Antibody Fv design against YjiE

Target, the HTH-type transcriptional regulator YjiE from Pseudomonadota (possibly a single domain): MNFSWLDDFLALDSTGNFSRAAEMRHMTQPAFGRRIKSLEEWIGTELFDRSTHPIRLTVAGEWFRTTATELLEQIAKVPGEARRIAQATSSSLPFAATHALSFTFLPGWLQKFDALTTGGT

Starting Fv, heavy chain (HC) and light chain (LC): VH: EVQLVESGGGLVQPGGSLRLSCAASGFTSSNDTIHWVRQAPGKGLEWVASIYPSDGDSYYADSVKGRFTISADTSKNTAYLQMNSLRAEDTAVYYCARYHLTVEQYGLRLHGYWGQGTLVTVSS VL: DIQMTQSPSSLSASVGDRVTITCRASQSISLYLAWYQQKPGKAPKLLIYSAYSLQSGVPSRFSGSRSGTDFTLTISSLQPEDFATYYCQQNFLYGQLGTFGQGTKVEIK

Binder residues carry an HC or LC prefix, and unprefixed residues belong to the target. Numbering is sequential along each chain and follows no antibody scheme. All structures and binding outcomes here are computed, and none comes from an assay.

The site is mostly helical. The HC's CDR-H1 and CDR-H2 meet the charged Glu23 and Arg20, while CDR-H3 lies across Asp7, Leu10, Ala11 and Met24. The LC faces Asp13, Ser14, the Pro54 loop and the helix bearing Arg65 and Thr69. Each variant is built on and compared with the working design, the best so far, which is initially the starting Fv.

Variant 1. HC p.Asp55Leu, LC p.Ser28Lys and LC p.Tyr32Met are made together. HC Asp55 forms a salt bridge with Arg20, LC Ser28 has no stable contact, and LC Tyr32 lies against Asp13 and hydrogen-bonds to it. The predicted outcome is a large decline in binding. The complex cannot be placed reliably. Leucine cannot pair with a charge and methionine lacks tyrosine's hydroxyl, so either loss may contribute.

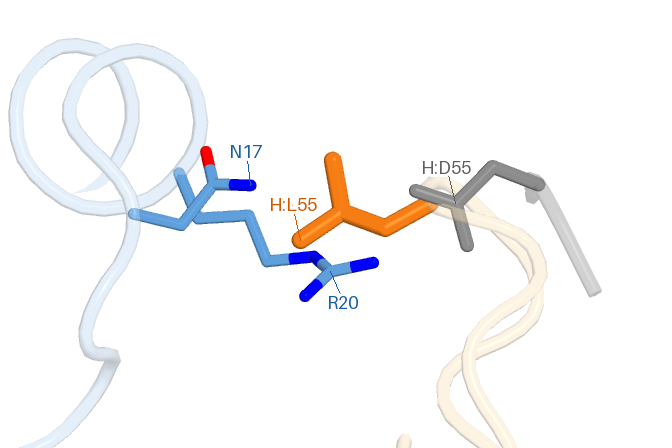
HC p.Asp55Leu laid onto the earlier pose near Asn17 and Arg20, with the old side chain gray, the new one orange and target residues blue. Each close-up shows one of several predicted models, with close polar atoms joined by dashes; the text goes by what most predictions agree on, which may be fewer bonds.

Variant 2. HC p.Val103Phe accompanies LC p.Ser30Gln. HC Val103 nestles among Asp7, Leu10, Ala11 and Met24, and LC Ser30 rests on Arg65. Following these substitutions, the binder is predicted to bind more weakly. No dependable pose emerges. Both side chains grow, and a phenyl ring may overfill the largely nonpolar space that valine occupies.

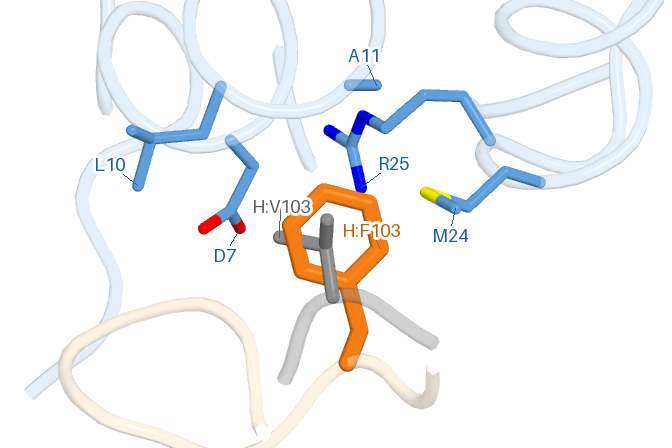
HC p.Val103Phe with target Asp7, Leu10, Ala11 and Met24.

Variant 3. HC p.Gly107Gln is paired with LC p.Tyr94Asn. HC Gly107 grazes Asp7 and Leu10, while LC Tyr94 contacts Pro54 and Arg56 and hydrogen-bonds to Ser14, backbone to backbone. The variant is expected to show stronger binding and becomes the working design. HC Gln107 only brushes Leu10. LC Asn94 keeps Pro54, and its backbone bond goes to Asp13. Replacing glycine might stiffen CDR-H3, but the contacts do not settle which substitution helps.

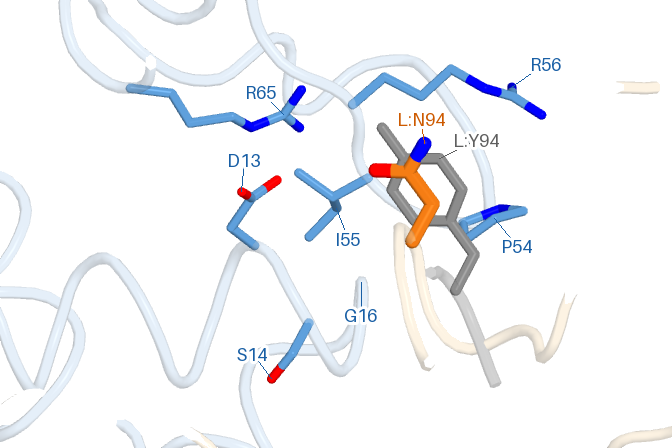
LC p.Tyr94Asn with target Asp13, Ser14, Pro54 and Arg56.

Variant 4. HC p.Gln105Ala and LC p.Ser30Gly both shorten side chains. HC Gln105 skims Asp7, and LC Ser30 rests on Arg65 and now also hydrogen-bonds to Thr69. In the model the pair appears to boost binding, and both are carried forward. HC Ala105 still skims Asp7, LC Gly30 makes only light contact with Arg65 and Thr69, and HC Tyr59 gains packing on Pro54. Trimming may let the Fv settle better.

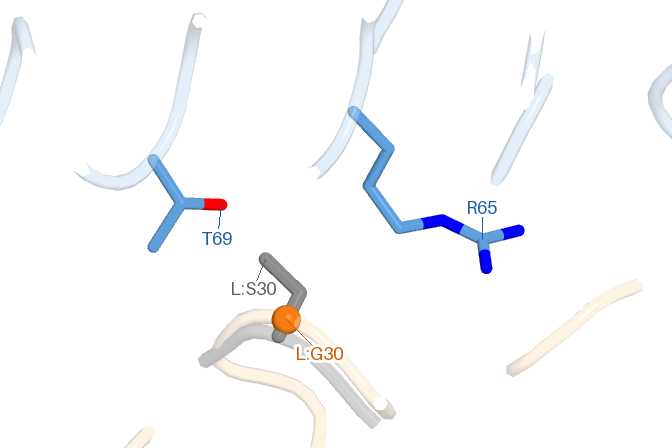
LC p.Ser30Gly with target Arg65 and Thr69.

Variant 5. HC p.His111Asp comes with LC p.Asn94Tyr. HC His111 has no lasting target contact. LC Asn94 touches Pro54 and hydrogen-bonds to the backbones of Asp13 and Ile55. The variant is predicted to bind about as well as the working design, which stays. HC Asp111 makes no steady contact either. LC Tyr94 keeps the Asp13 bond, spreads over Pro54, Arg56 and Leu57, and bonds to Arg65 and the Leu57 backbone. These added contacts bring no evident net gain.

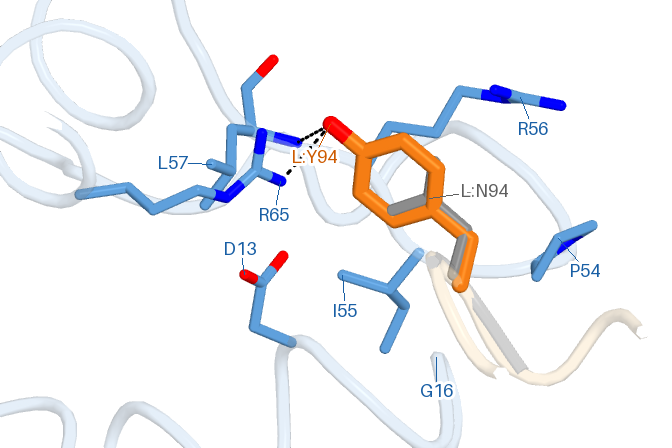
LC p.Asn94Tyr with target Asp13, Pro54, Arg56, Leu57 and Arg65.

Variant 6. The substitutions are HC p.Ser29Lys and HC p.Tyr52Gln. HC Ser29 hydrogen-bonds to Glu23, and HC Tyr52 lies against Arg20. The computed outcome is a decline in binding. HC Lys29 finds no steady partner. HC Gln52 touches and hydrogen-bonds to Arg20, but HC Asn31 loses that arginine and HC Ser30 loses its backbone bond to Glu23. An aromatic ring may support arginine's flat, charged group better than an amide does.

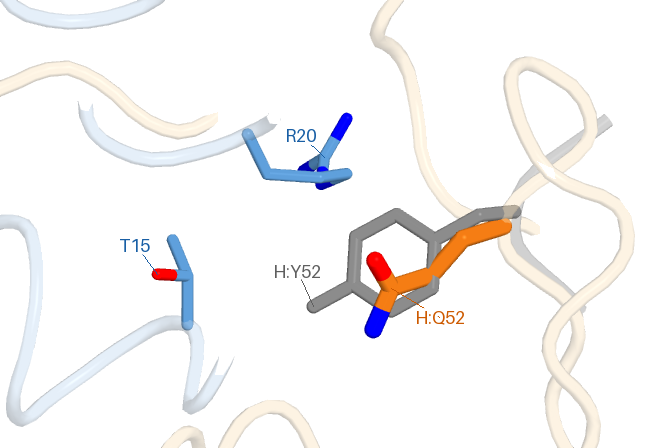
HC p.Tyr52Gln near target Thr15 and Arg20, with the old binder laid onto the new pose.

Variant 7. HC p.Ser30Arg joins LC p.Leu93Gly. HC Ser30 bonds to Glu23 through both backbone and hydroxyl, and LC Leu93 brushes Asp13 and Arg65. After these substitutions, modelled binding is far weaker. HC Arg30 forms a salt bridge with Glu23, yet HC Ser29 and HC Asn31 lose their hold on Glu23 and Arg20. LC Gly93 remains peripheral. The long arginine may displace CDR-H1, or the glycine may loosen CDR-L3.

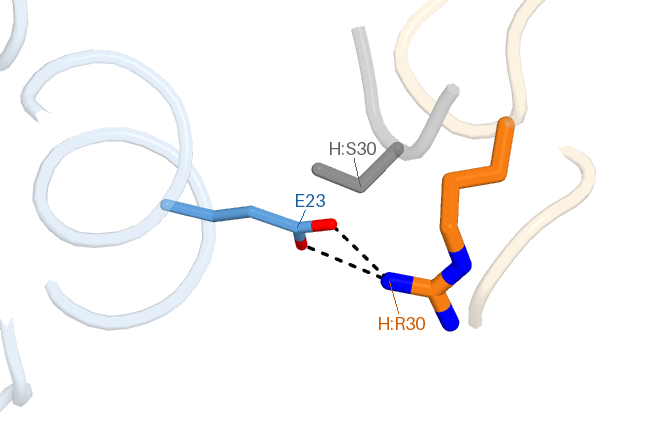
HC p.Ser30Arg near target Glu23, with the old binder laid onto the new pose.

Variant 8. HC p.Thr102Val is combined with LC p.Gly95Ser. HC Thr102 grazes Met24, and the LC Gly95 backbone bonds to that of Ser14. Binding is expected to be weaker than the working design's. HC Val102 loses contact. LC Ser95 keeps the Ser14 bond and adds Thr15, Arg20 and Pro54, but LC Asn94 lets go of Pro54 and Ile55, and HC Ser29 of Glu23. Even a small side chain at LC 95 may push its neighbours aside.

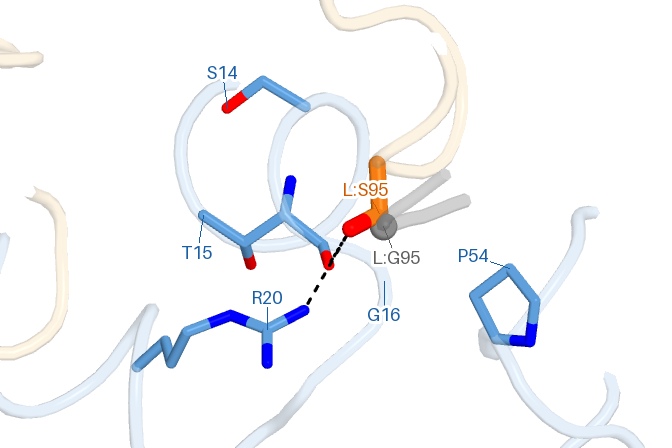
LC p.Gly95Ser with target Ser14, Thr15, Arg20 and Pro54.

Variant 9. HC p.Asp55Trp is made alongside LC p.Gly95Ser, replacing the residues that pair with Arg20 and bond to the Ser14 backbone, respectively. By prediction, this severely compromises binding. HC Trp55 lies on Arg20 without balancing its charge, LC Ser95 has no stable contact, and HC Ser29 and HC Ser30 lose bonds to Glu23. The drop exceeds that of variant 8, which shares the serine, suggesting that the acid at HC 55 matters.

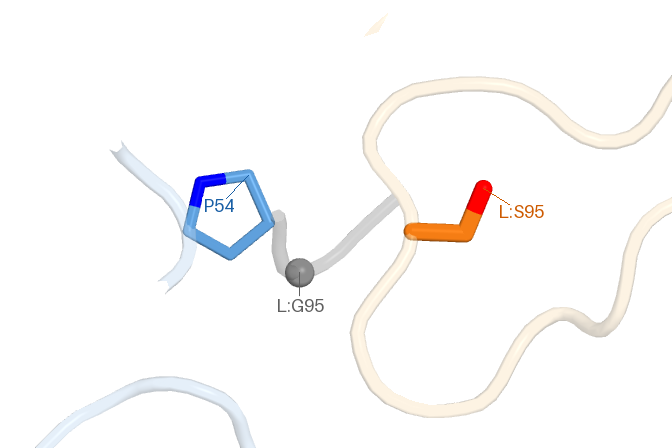
LC p.Gly95Ser near target Pro54, with the old binder laid onto the new pose.

Variant 10. HC p.Tyr106Gln goes with LC p.Phe92Ala. HC Tyr106 sits against Phe3, Leu6, Asp7 and Leu72, with a backbone bond to Asp7, while LC Phe92 skims Asp13 and Ser14. The variant is predicted to bind less avidly. HC Gln106 keeps those neighbours and adds hydrogen bonds to Asp7 and the Phe3 backbone, and LC Ala92 just reaches Ser14. An amide probably suits this greasy patch less than a ring, though losing LC Phe92 could also unsettle its loop.

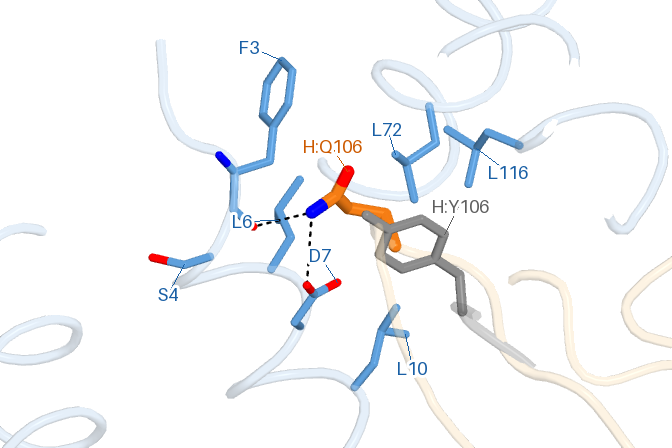
HC p.Tyr106Gln with target Phe3, Leu6, Asp7 and Leu72.

Variant 11. HC p.Tyr52Ser and LC p.Gly95Trp alter the ring against Arg20 and the glycine bonded to Ser14. The modelled outcome is a steep decline in binding. The Fv's position becomes uncertain. Serine is probably too short to support Arg20, and tryptophan may not fit where the backbones meet.

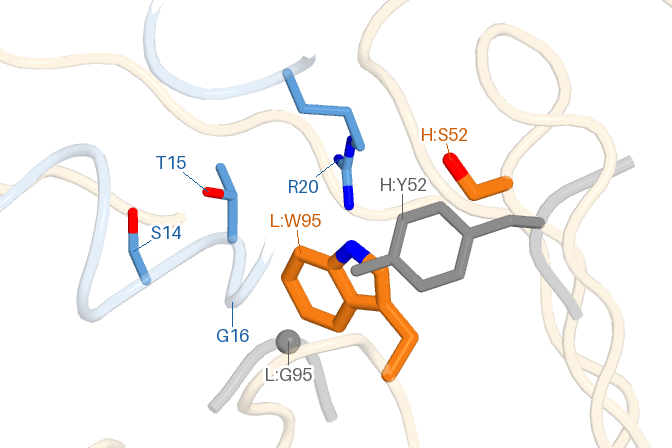
LC p.Gly95Trp and HC p.Tyr52Ser with target Ser14, Thr15, Gly16 and Arg20.

Variant 12. This combines HC p.Ser30Ala, LC p.Leu31Met and LC p.Gly95Asp. The original residues bond to Glu23, lean on Thr69 and bond to the Ser14 backbone, respectively. With these substitutions, the binder is expected to bind much more weakly. No trustworthy placement results. Alanine removes a hydroxyl and aspartate puts a charge in close quarters, but the three effects cannot be separated.

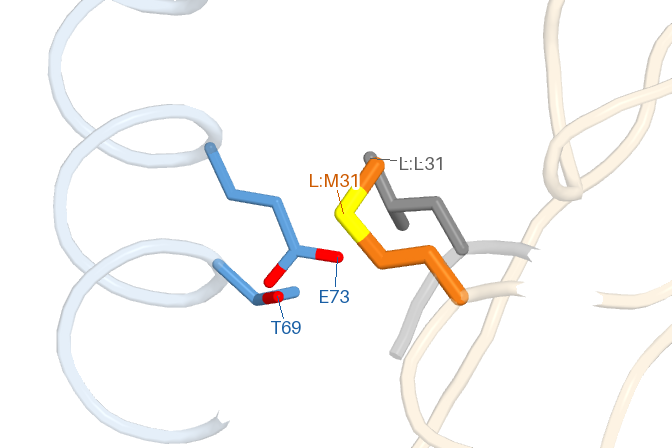
LC p.Leu31Met laid onto the earlier pose near target Thr69 and Glu73.

Variant 13. HC p.Ser30Asn is paired with LC p.Phe92Asn. HC Ser30 bonds to Glu23, and LC Phe92 lightly touches Asp13 and Ser14. Predicted binding is far weaker than the working design's. The pose is unresolved, so contacts offer no explanation. Both positions have also changed in earlier declines, which hints that they help shape their loops.

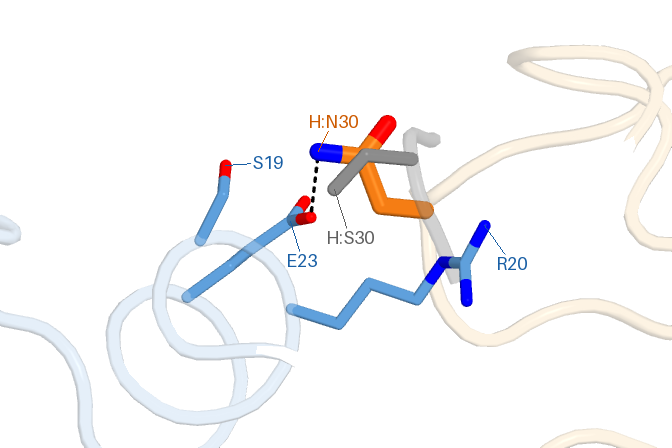
HC p.Ser30Asn with target Ser19, Arg20 and Glu23.

Variant 14. The substitutions are LC p.Ser28Gln, LC p.Leu93Ile and LC p.Asn94Gly. LC Ser28 grazes Arg65 and Thr66, LC Leu93 grazes Asp13 and Arg65, and LC Asn94 contacts Asp13, Pro54 and Ile55. In the model they appear to boost binding, and all three enter the working design. LC Gln28 rests on Thr66, LC Ile93 stays peripheral, and LC Gly94 bonds backbone to backbone with both Asp13 and Ser14. HC Asp57 gains packing on Arg20, and framework LC Arg66 on Thr69 and Glu73. A closer overall fit may explain the gain.

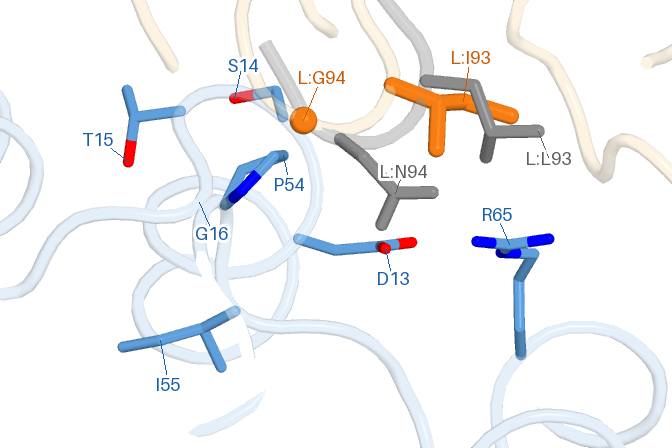
LC p.Asn94Gly and LC p.Leu93Ile with target Asp13, Ser14, Pro54 and Arg65.

Variant 15. LC p.Ile93Asn accompanies LC p.Gly94His. LC Ile93 brushes Asp13, Ser14 and Arg65, and LC Gly94 pairs with the Asp13 and Ser14 backbones. The variant is predicted to bind much less avidly. LC Asn93 bonds to Arg56, while LC His94 reaches Thr15, Gly16 and Pro54 and bonds to the Asp13 backbone through its side chain. The pose shifts, and HC Asp57 and HC Tyr59 lose contacts. Since tyrosine is tolerated at LC 94, lost backbone pairing is a likelier cause than bulk alone.

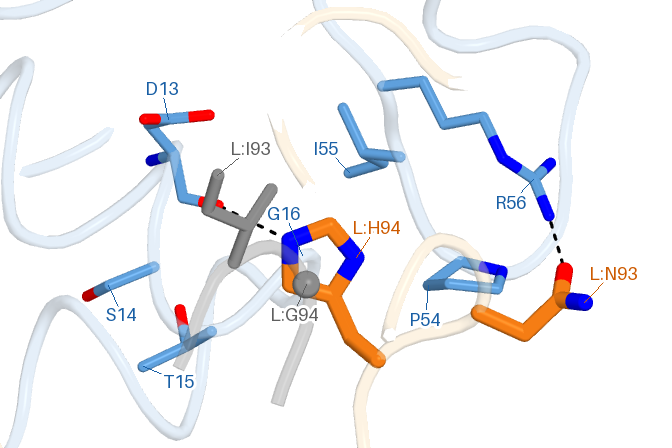
LC p.Gly94His and LC p.Ile93Asn with target Asp13, Thr15, Gly16, Pro54 and Arg56.

Variant 16. HC p.Tyr52Lys comes with HC p.Gln107Phe. HC Tyr52 lies against Arg20, and HC Gln107 skims Leu10. The computed outcome is a decline in binding. HC Phe107 likewise only skims Leu10. HC Lys52 forms a salt bridge with Glu23 but brings its positive charge close to Arg20, and CDR-H1 loses hydrogen bonds to both. Repulsion and the missing ring plausibly outweigh the new pairing.

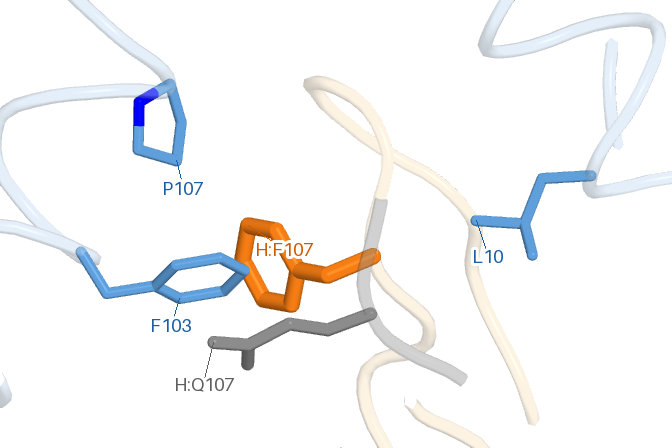
HC p.Gln107Phe with target Leu10, Phe103 and Pro107.

Variant 17. HC p.Ser29Lys is combined with HC p.Glu104Lys. HC Ser29 bonds to Glu23, and HC Glu104 grazes Asp7. Following these substitutions, the binder is expected to bind about as strongly as before, so the working design stays. HC Lys29 has no steady contact, and HC Lys104 only grazes Asp7. The HC Ser30 hydroxyl loses Glu23, and HC Asn31 moves from Arg20 to Glu23. This tolerance suggests that HC p.Tyr52Gln is the costlier change in variant 6.

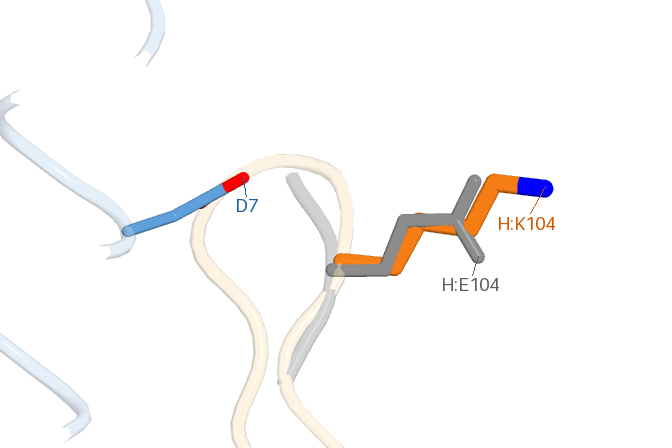
HC p.Glu104Lys with target Asp7.

The best design is variant 14, which has a confidently modelled interface and is predicted to bind far better than the starting Fv. Relative to the start it carries HC p.Gln105Ala, HC p.Gly107Gln, LC p.Ser28Gln, LC p.Ser30Gly, LC p.Leu93Ile and LC p.Tyr94Gly.

Final sequence: VH: EVQLVESGGGLVQPGGSLRLSCAASGFTSSNDTIHWVRQAPGKGLEWVASIYPSDGDSYYADSVKGRFTISADTSKNTAYLQMNSLRAEDTAVYYCARYHLTVEAYQLRLHGYWGQGTLVTVSS VL: DIQMTQSPSSLSASVGDRVTITCRASQQIGLYLAWYQQKPGKAPKLLIYSAYSLQSGVPSRFSGSRSGTDFTLTISSLQPEDFATYYCQQNFIGGQLGTFGQGTKVEIK

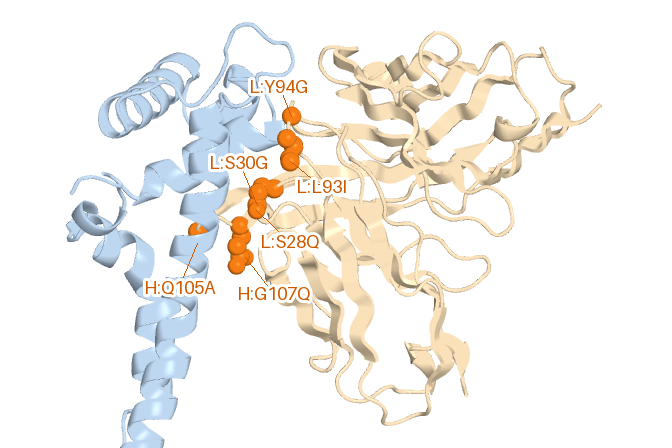
The whole final complex, with the target pale blue, the binder pale orange and side chains that differ from the start as orange spheres.

No substitution is tested alone, so the preferences of individual positions are inferences. Around Arg20, the predictions favor an aromatic ring at HC 52 and acids at HC 55 and HC 57. At Glu23 they favor serine at HC 30, while HC 29 appears more forgiving. The nonpolar surface of Leu6, Leu10, Ala11, Met24 and Leu72 suits a compact valine at HC 103 and tyrosine at HC 106.

On the LC side, the predictions favor backbone pairing with Asp13 and Ser14, with glycine at LC 95 and glycine among several workable residues at LC 94. They also favor keeping LC Tyr32 on Asp13 and LC Phe92 nearby. LC Gln28, LC Leu31, LC Tyr52 and LC Arg66 complete the modelled interface along Thr66, Thr69 and Glu73.

The predictions argue against removing the HC 55 acid, placing positive charge beside Arg20, enlarging HC 103, replacing HC Tyr106 with an amide or adding a side chain at LC 95. They also disfavor new hydrogen bonds and salt bridges that come at the cost of the surrounding fit.